Side-chain swaps in a nanobody against RecX

The target is the regulatory protein RecX from Flavobacteriales, possibly a single domain of it.

Target sequence: MKSECKYSLLEAKQKIEAYCAYQDRCHSEVENKLFSWGLDEEDRNVLIADLISNRFLDEERFAESFVSGKFNIKKWGRNKIKQHLKQKRVSEYTIKKGMAIIEPEVYFSTLVQLAERKKASLKSSENQWQQRAKVMRYLHSKGYEQNLIYEVINDLFSGEEN

Starting nanobody, numbered sequentially like the target: QVQLVESGGGLVQAGGSLRLSCAASGYISSIEFMGWYRQAPGKERELVAGIIIKSGIKYYADSVKGRFTISRDNAKNTVYLQMNSLKPEDTAVYYCAAGLKGSTRADYWGQGTQVTVSS

Co-folded model of the target and the binder:
Amino acid sequence: MKSECKYSLLEAKQKIEAYCAYQDRCHSEVENKLFSWGLDEEDRNVLIADLISNRFLDEERFAESFVSGKFNIKKWGRNKIKQHLKQKRVSEYTIKKGMAIIEPEVYFSTLVQLAERKKASLKSSENQWQQRAKVMRYLHSKGYEQNLIYEVINDLFSGEEN
Amino acid sequence: QVQLVESGGGLVQAGGSLRLSCAASGYISSIEFMGWYRQAPGKERELVAGIIIKSGIKYYADSVKGRFTISRDNAKNTVYLQMNSLKPEDTAVYYCAAGLKGSTRADYWGQGTQVTVSS
């Protein structure tokens, strides 16, 4: 039994193409959008196949765009980016390919900048333990790897009074 | 606009030491990061060690922590990689790299220097 669909197949094609043109989309986002319009599985599969054939939908391109945006704009670490891509049902292979656009030295430089800026924003009345804990918590919340965080924090606070 | 010249590679027995040097010349005022990558045959290039120029904060890959030390001579615009307790798995071509402020990739690369560790 088909749900009532609010669009003809032609209208849905035009709308879903616009949806993909506005911003790169992953497979699950397109599927969910089409489902929300009441399209049955057969029509959704036809439209998705057409989107892929015409390059409106490209999950590797989506992953690269997502990684680039989250890292370069939001300054997210790899753990957070990977977690969100997994939630969008992007494959491990595609996540790995998308992550490769982050240059390791830029990743490390960004982590250091975040740590320095966070430390500079803290009250001078806080002791080193309080400052370390706040900087570590912040960097972890941005999704950076704990081993890298520890190394940066140890250098950043080296020589400071306990 | 930046030239990077590596030196100090060679053949060494396991347990030995080598010191790599990377001299930077040209327009170096915008360099934010200098570091060392390595690439063994059939493997992907790996960031081994690096230093943030302004802060002196250092990065080391887990595989080299405690064995490798990166340092910098500001007067000569030279970065060094002291490699101690070398293992056969450290065998690779080592590349010096420099990243400019705001860049999304390492902007400058040296030609590479071979390090070979025999067992």

Every structure and outcome here is a computed prediction, untested by experiment.

1. The first round makes the swap Tyr59Leu in the binder's CDR2, where tyrosine rests against the target's Phe108 and Leu148. Which is predicted to bind more tightly, the variant or its parent, the best design so far? The parent, by a wide margin, so the starting design stays. The variant has no reliable placement on the target. Leucine is hydrophobic but shorter than tyrosine and lacks its ring and hydroxyl, which suggests that hydrophobicity alone is not enough here.

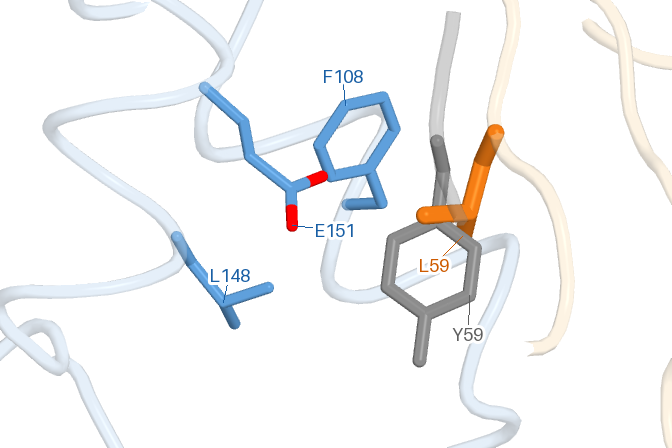
Tyr59Leu near the target's Phe108, Leu148 and Glu151, with the old side chain gray, the new one orange and target residues blue. Only one of the repeated predictions is pictured each time, with dashes for its possible hydrogen bonds; the description keeps to bonds found in a majority of the models.

2. The binder's Asp107, in CDR3, has no consistent contact with the target. Does Asp107Thr help or hurt predicted binding? It helps, and this variant becomes the parent. Thr107 forms a hydrogen bond to the target's Glu105, while the backbone hydrogen bond from the binder's Ala106 to that glutamate disappears. The gain probably comes from replacing a negative charge, which would repel the glutamate, with a hydroxyl that can donate a hydrogen bond to it.

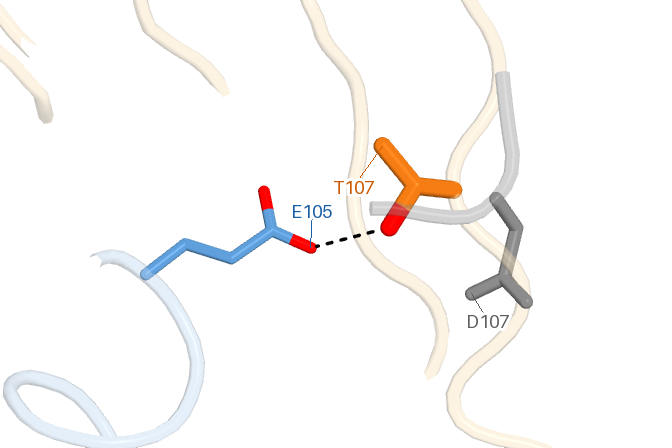
Asp107Thr beside the target's Glu105.

3. Phe33Arg changes a CDR1 residue whose ring lies against the target's Glu105. True or false: the variant and the parent are predicted to bind about equally? False; the variant does far worse and is dropped. It settles into no dependable pose. Although arginine could in principle pair with glutamate, this spot seems to favor the fit of a phenyl ring over an opposite charge.

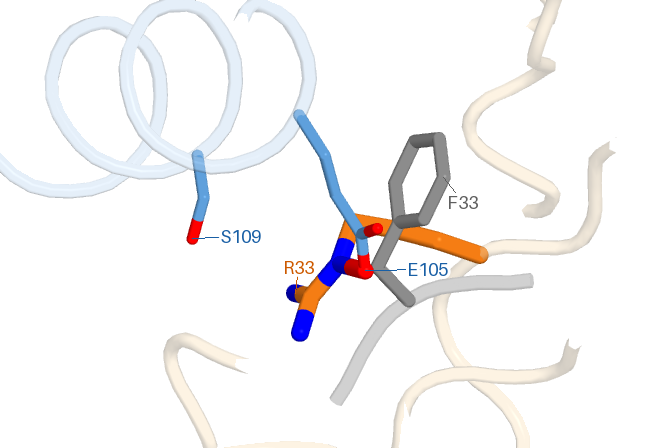
Phe33Arg with the target's Glu105 and Ser109.

4. Ile57Gly removes a CDR2 side chain that touches the target's Phe108, Val112, Asp155 and Leu156. What does that do to the predicted strength of the complex? It weakens it greatly, and the parent stands. How the variant would sit is uncertain. Isoleucine covers a largely nonpolar patch spanning two helical stretches of the target, and glycine probably leaves that patch bare while also loosening the binder's backbone.

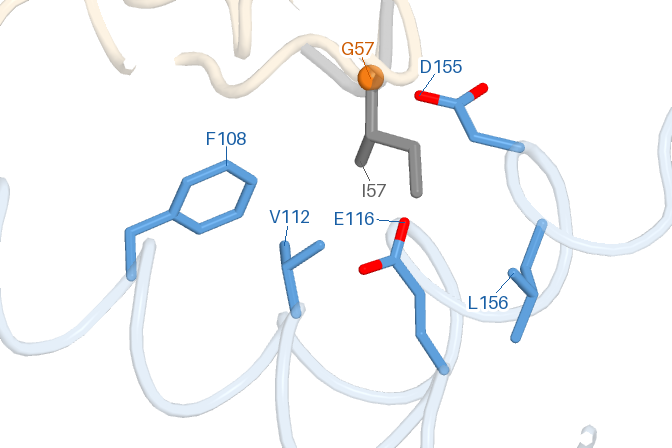
Ile57Gly, laid onto the parent's pose, with the target's Phe108, Val112, Asp155 and Leu156.

5. Tyr59Phe keeps the binder's ring next to the target's Phe108 and Leu148 and removes only the hydroxyl. How does it rate for predicted binding? Most likely very harmful, so tyrosine stays. Even this small change leaves the binding geometry unresolved. The hydroxyl appears to matter, but the parent shows no hydrogen bond from it to the target, so the contacts do not explain why.

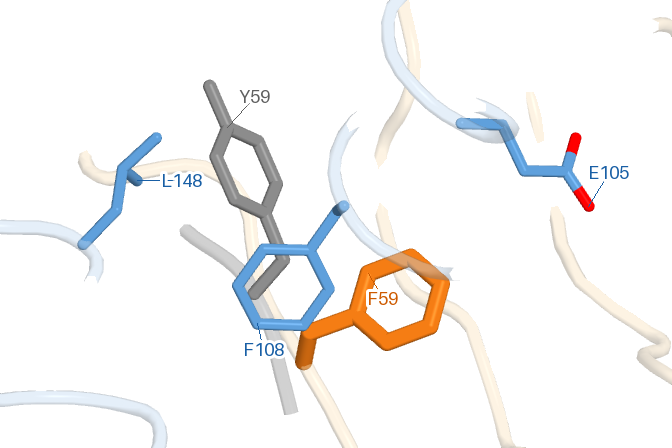
Tyr59Phe with the target's Glu105, Phe108 and Leu148.

6. The binder's Ile52, in CDR2, nestles against the target's Phe108, Ser109 and Val112. Compare the Ile52Pro variant with the parent: which is expected to hold the target more tightly? The parent does, by far, and is kept. No trustworthy complex emerges for the variant. Proline offers less nonpolar reach, lacks a backbone NH and restricts the chain's shape, so it may both lose packing and distort CDR2.

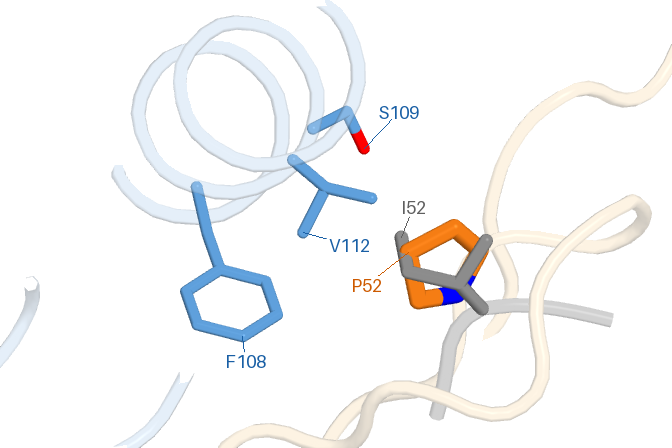
Ile52Pro facing the target's Phe108, Ser109 and Val112.

7. Ile57Gln puts an amide where the binder's isoleucine meets the target's Phe108, Val112, Asp155 and Leu156. Does it help or hurt in the prediction? It hurts badly and is set aside. The variant finds no convincing way to dock. Glutamine has bulk that glycine lacks, but its polar end is probably costly to bury against mostly hydrophobic neighbors.

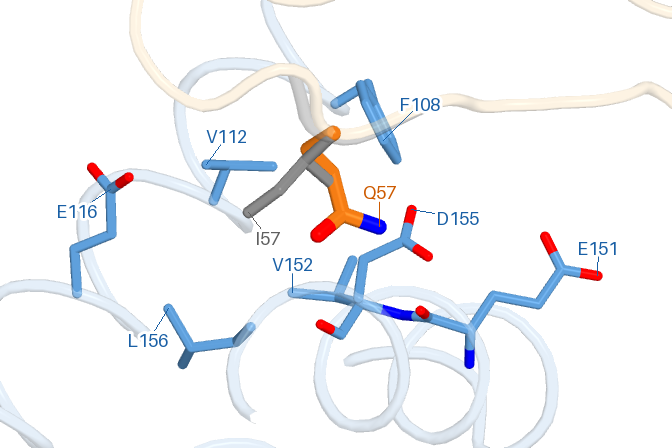
Ile57Gln, overlaid on the parent's pose, with target residues including Phe108, Val112, Asp155 and Leu156.

8. Tyr59Lys trades the binder's ring on the target's Phe108 and Leu148 for a flexible, positively charged chain. Is it true that the variant and the parent have about the same predicted affinity? No; the variant is far weaker, and the parent remains. Its position on the target cannot be pinned down. The target's Glu151 is nearby, but any attraction to it apparently cannot make up for losing tyrosine's fit.

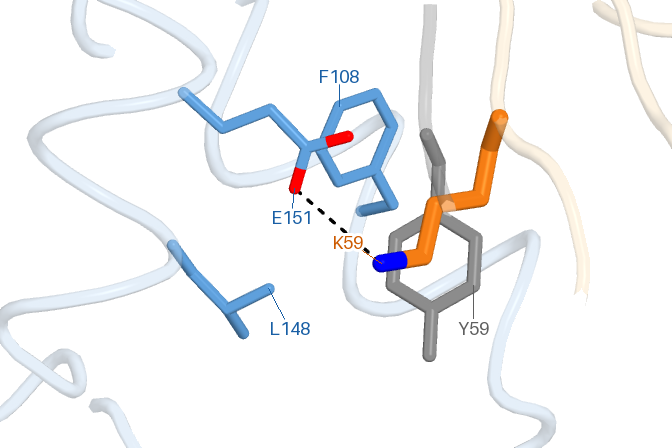
Tyr59Lys with the target's Phe108, Leu148 and Glu151.

9. Tyr59Arg brings a flat, charged guanidinium group to the same binder position, where tyrosine touches the target's Phe108 and Leu148. What happens to the modelled strength of the complex? It falls sharply, and the swap is discarded. Again the pose is unreliable. Arginine can stack on aromatic rings and donate hydrogen bonds, yet its length, flexibility and charge seem to make it a poor substitute for tyrosine.

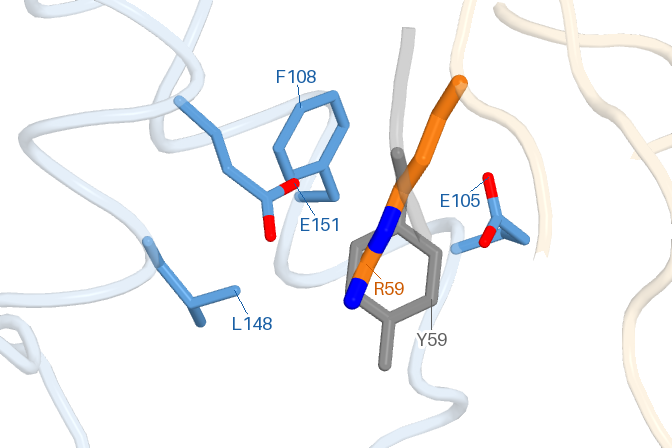
Tyr59Arg among the target's Glu105, Phe108, Leu148 and Glu151.

10. Ile57Arg places a positive charge where the binder's isoleucine contacts the target's Phe108, Val112, Asp155 and Leu156. How should its effect on predicted binding be rated? Strongly harmful, most likely, so isoleucine stays. No credible arrangement of the two proteins results. Acidic target residues border the patch, but its center is nonpolar and presumably accommodates a long, charged side chain poorly.

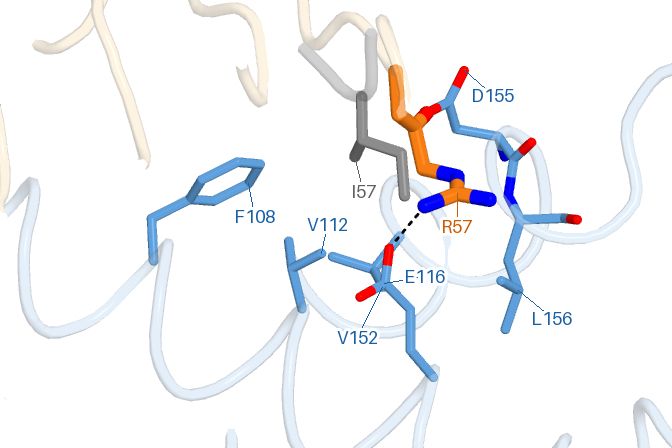
Ile57Arg with target residues including Phe108, Val112, Glu116 and Asp155.

11. Ile57Val shortens by one carbon the binder side chain that touches the target's Phe108, Val112, Asp155 and Leu156. Which is predicted to bind more tightly, the variant or the parent? Neither; they look equivalent, and the parent is retained. Val57 keeps the target's Val112 and Asp155 and picks up Val152, while giving up Phe108 and Leu156. The binder's Tyr37 also loses touch with the target's Pro104. Set beside glycine, glutamine and arginine, valine suggests that a branched hydrophobic side chain matters more here than the exact partners it reaches.

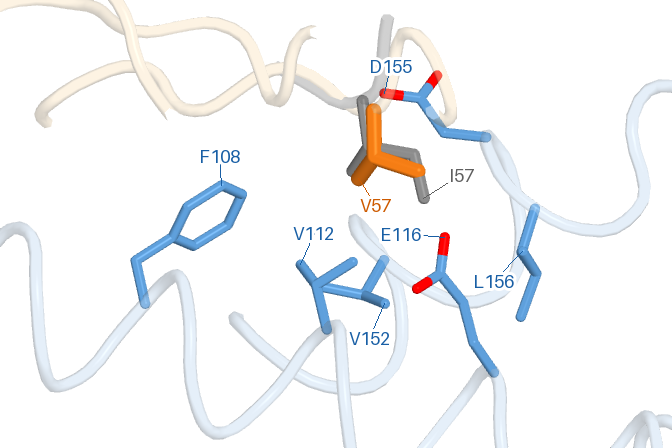
Ile57Val with target residues including Phe108, Val112, Val152, Asp155 and Leu156.

12. Tyr59Asn substitutes a short polar side chain for the binder's ring against the target's Phe108 and Leu148. Is it expected to help or hurt binding? It hurts a great deal and is not carried forward. Asn59 still touches Phe108 and forms a hydrogen bond to the target's Glu105, but it misses Leu148, and the binder shifts. The binder's Phe33 now reaches the target's Val106, and its Tyr37 gains a hydrogen bond to Glu103 while leaving Pro104. In CDR2, Ile57 parts from the target's Leu156, and Lys58 loses its backbone hydrogen bond to Asp155. The new hydrogen bonds apparently do not repay the loss of tyrosine and the looser hold of CDR2.

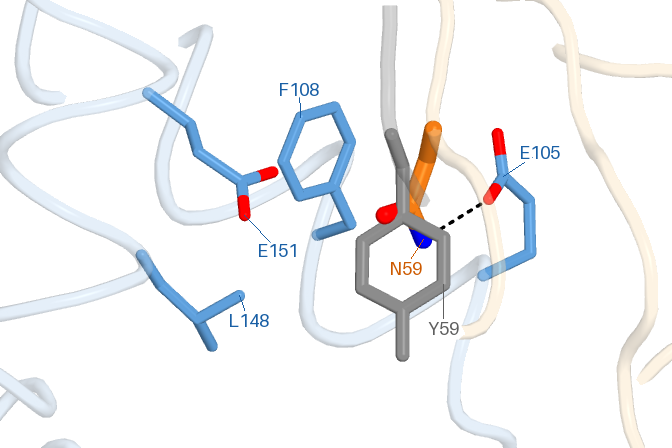
Tyr59Asn with the target's Glu105, Phe108, Leu148 and Glu151.

13. Tyr59Met offers the target's Phe108 and Leu148 a pliable nonpolar chain in place of the binder's tyrosine. True or false: predicted binding stays about the same? False; it is much worse, and the parent holds. The variant's placement remains in doubt. Methionine often adapts well to hydrophobic surfaces, so this result, like those for leucine and phenylalanine, points to a need for tyrosine's particular combination of ring and hydroxyl.

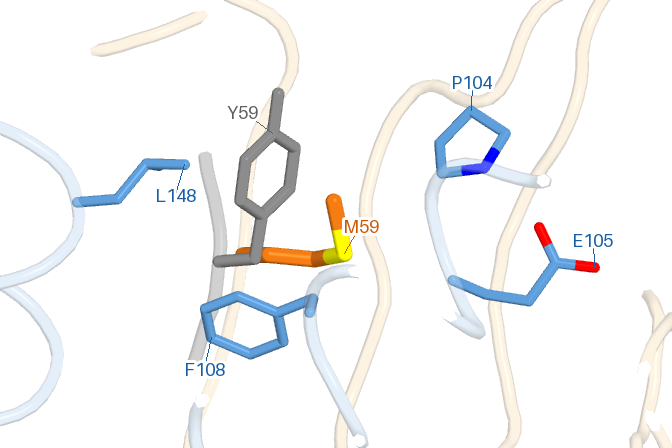
Tyr59Met with the target's Pro104, Glu105, Phe108 and Leu148.

14. Phe33Trp enlarges the CDR1 ring that leans on the target's Glu105. What does it do to the computed strength of the complex? It lowers it severely, so phenylalanine is kept. No well-defined binding mode appears. Tryptophan preserves aromatic character but, like arginine, is longer than phenylalanine and carries a polar group, so the space may suit only a smaller, wholly nonpolar side chain.

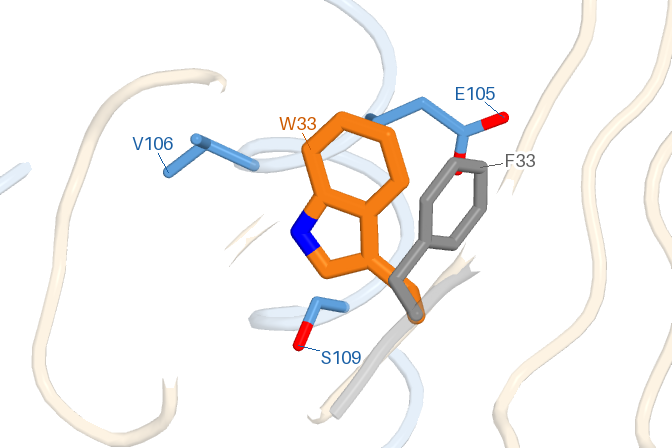
Phe33Trp near the target's Glu105, Val106 and Ser109.

15. Tyr59Pro replaces the binder's tyrosine, which lies on the target's Phe108 and Leu148, with a ring tied into the backbone. How does this swap rate for expected binding? Very harmful, in all likelihood, and the parent is unchanged. The variant cannot be placed with any assurance. Proline supplies neither tyrosine's aromatic face nor its hydroxyl, and it may also disturb the strand that presents the binder's Ile57 and Lys58.

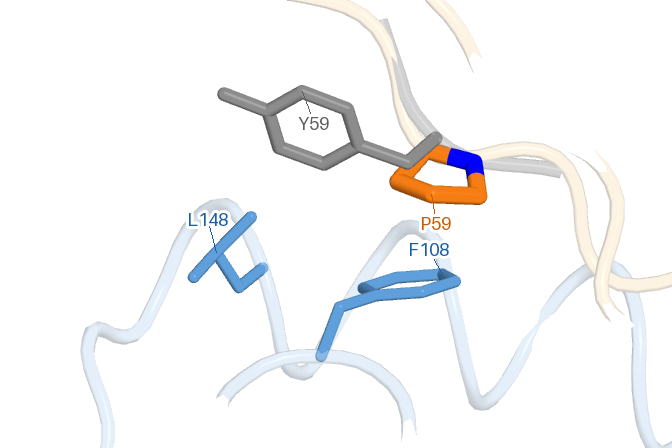
Tyr59Pro, superposed on the parent's pose, with the target's Phe108 and Leu148.

16. Leu100Thr alters a CDR3 residue that makes no persistent contact with the target. Between the variant and the parent, which has the tighter predicted binding? The parent, by a long way, so leucine stays. Thr100 makes no regular contact either, and the only change seen is that the binder's Ile57 loses the target's Phe108. That hardly explains so large a drop. Leucine may support the shape of CDR3 from within the binder.

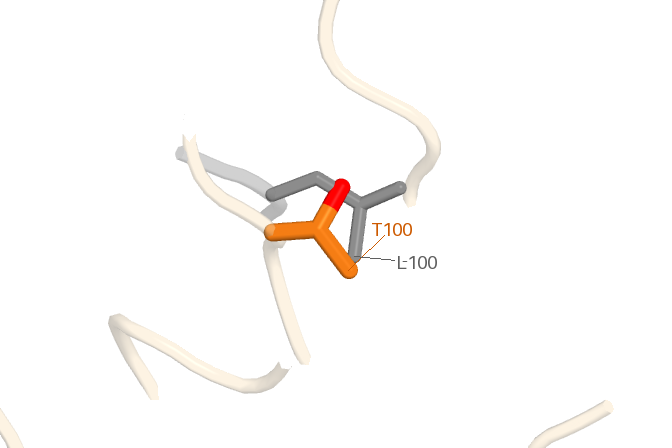
Leu100Thr, with no target residue close enough to be drawn.

17. Gly99Leu adds a side chain at a CDR3 position that has no lasting contact with the target. Does it help or hurt modelled binding? It helps, and the variant, which also carries Asp107Thr, becomes the parent. Leu99 settles against the target's Glu105 and Val106. The binder's Phe33 gains contact with the target's Phe108, and its framework Tyr37 now presses against Glu105. Leucine probably fills vacant space, covering the valine and the nonpolar stem of the glutamate and tightening the fit nearby.

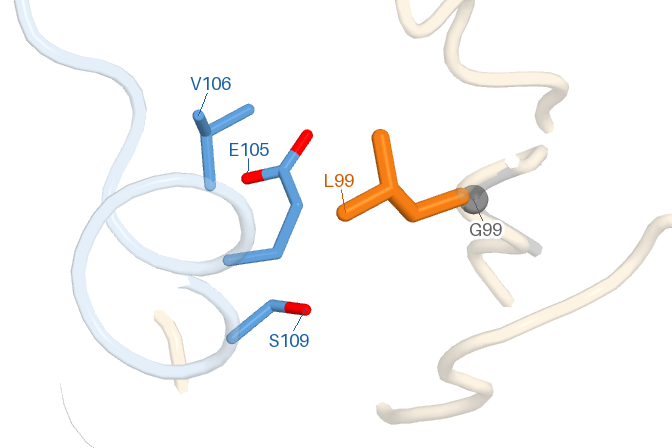
Gly99Leu with the target's Glu105, Val106 and Ser109.

18. Thr107Val exchanges a hydroxyl for a methyl group on the CDR3 residue that hydrogen bonds to the target's Glu105. True or false: the variant and the parent are predicted to bind about equally? False; the variant binds worse, and threonine stays. Val107 only grazes Glu105, and a new contact between the binder's Leu47 and that glutamate does not compensate. Since valine is nearly the same shape and also uncharged, threonine's benefit probably includes its hydrogen bond as well as the removal of aspartate's charge.

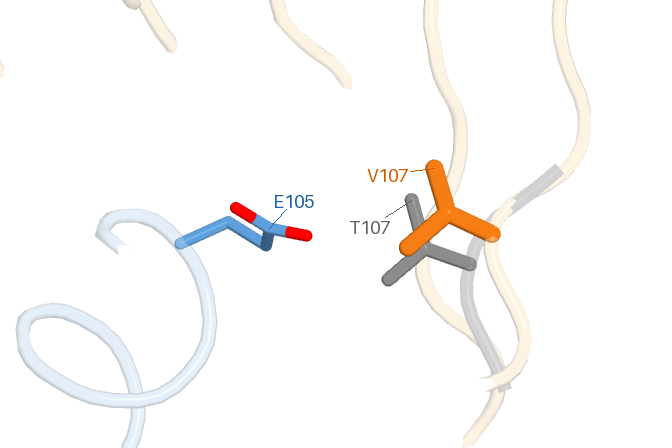
Thr107Val beside the target's Glu105.

The best design is the one from round 17, Gly99Leu+Asp107Thr. It is predicted to bind far better than the start, and its interface is modelled with confidence.

Final sequence: QVQLVESGGGLVQAGGSLRLSCAASGYISSIEFMGWYRQAPGKERELVAGIIIKSGIKYYADSVKGRFTISRDNAKNTVYLQMNSLKPEDTAVYYCAALLKGSTRATYWGQGTQVTVSS

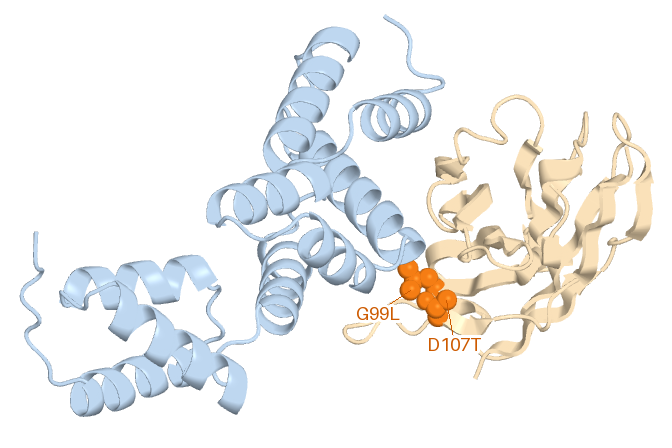
The whole final complex, with the target pale blue, the binder pale orange and the side chains that differ from the start as orange spheres.

Against this target, the predictions favor a binder that covers the nonpolar surface formed by Phe108, Val112, Leu148 and Leu156 with closely fitted side chains. In the binder's CDR2, that means isoleucine at 52, isoleucine or valine at 57, and tyrosine at 59, where no replacement tried comes close. The backbone of the binder's Lys58 adds a hydrogen bond to the target's Asp155.

The target's Glu105 is the other focus. It is best served by packing from the binder's Phe33 and Leu99, the latter also covering the target's Val106, and by hydrogen bonds from the neutral hydroxyls of Tyr37 and Thr107. The final model also has hydrogen bonds from the binder's Glu32 to the target's Ser109, Ser55 to Glu116, and Arg105 to Ser109 and Thr110, with the binder's Leu47 against Pro104 and Lys65 against Glu151, though no swap tests these.

The predictions disfavor positive charges at binder positions 33, 57 and 59 despite the acidic target residues nearby. They also disfavor tryptophan at 33, proline at 52 or 59, glycine or glutamine at 57, and aspartate or valine at 107. Finally, they favor keeping the binder's Leu100, which seems to matter even without a steady contact with the target.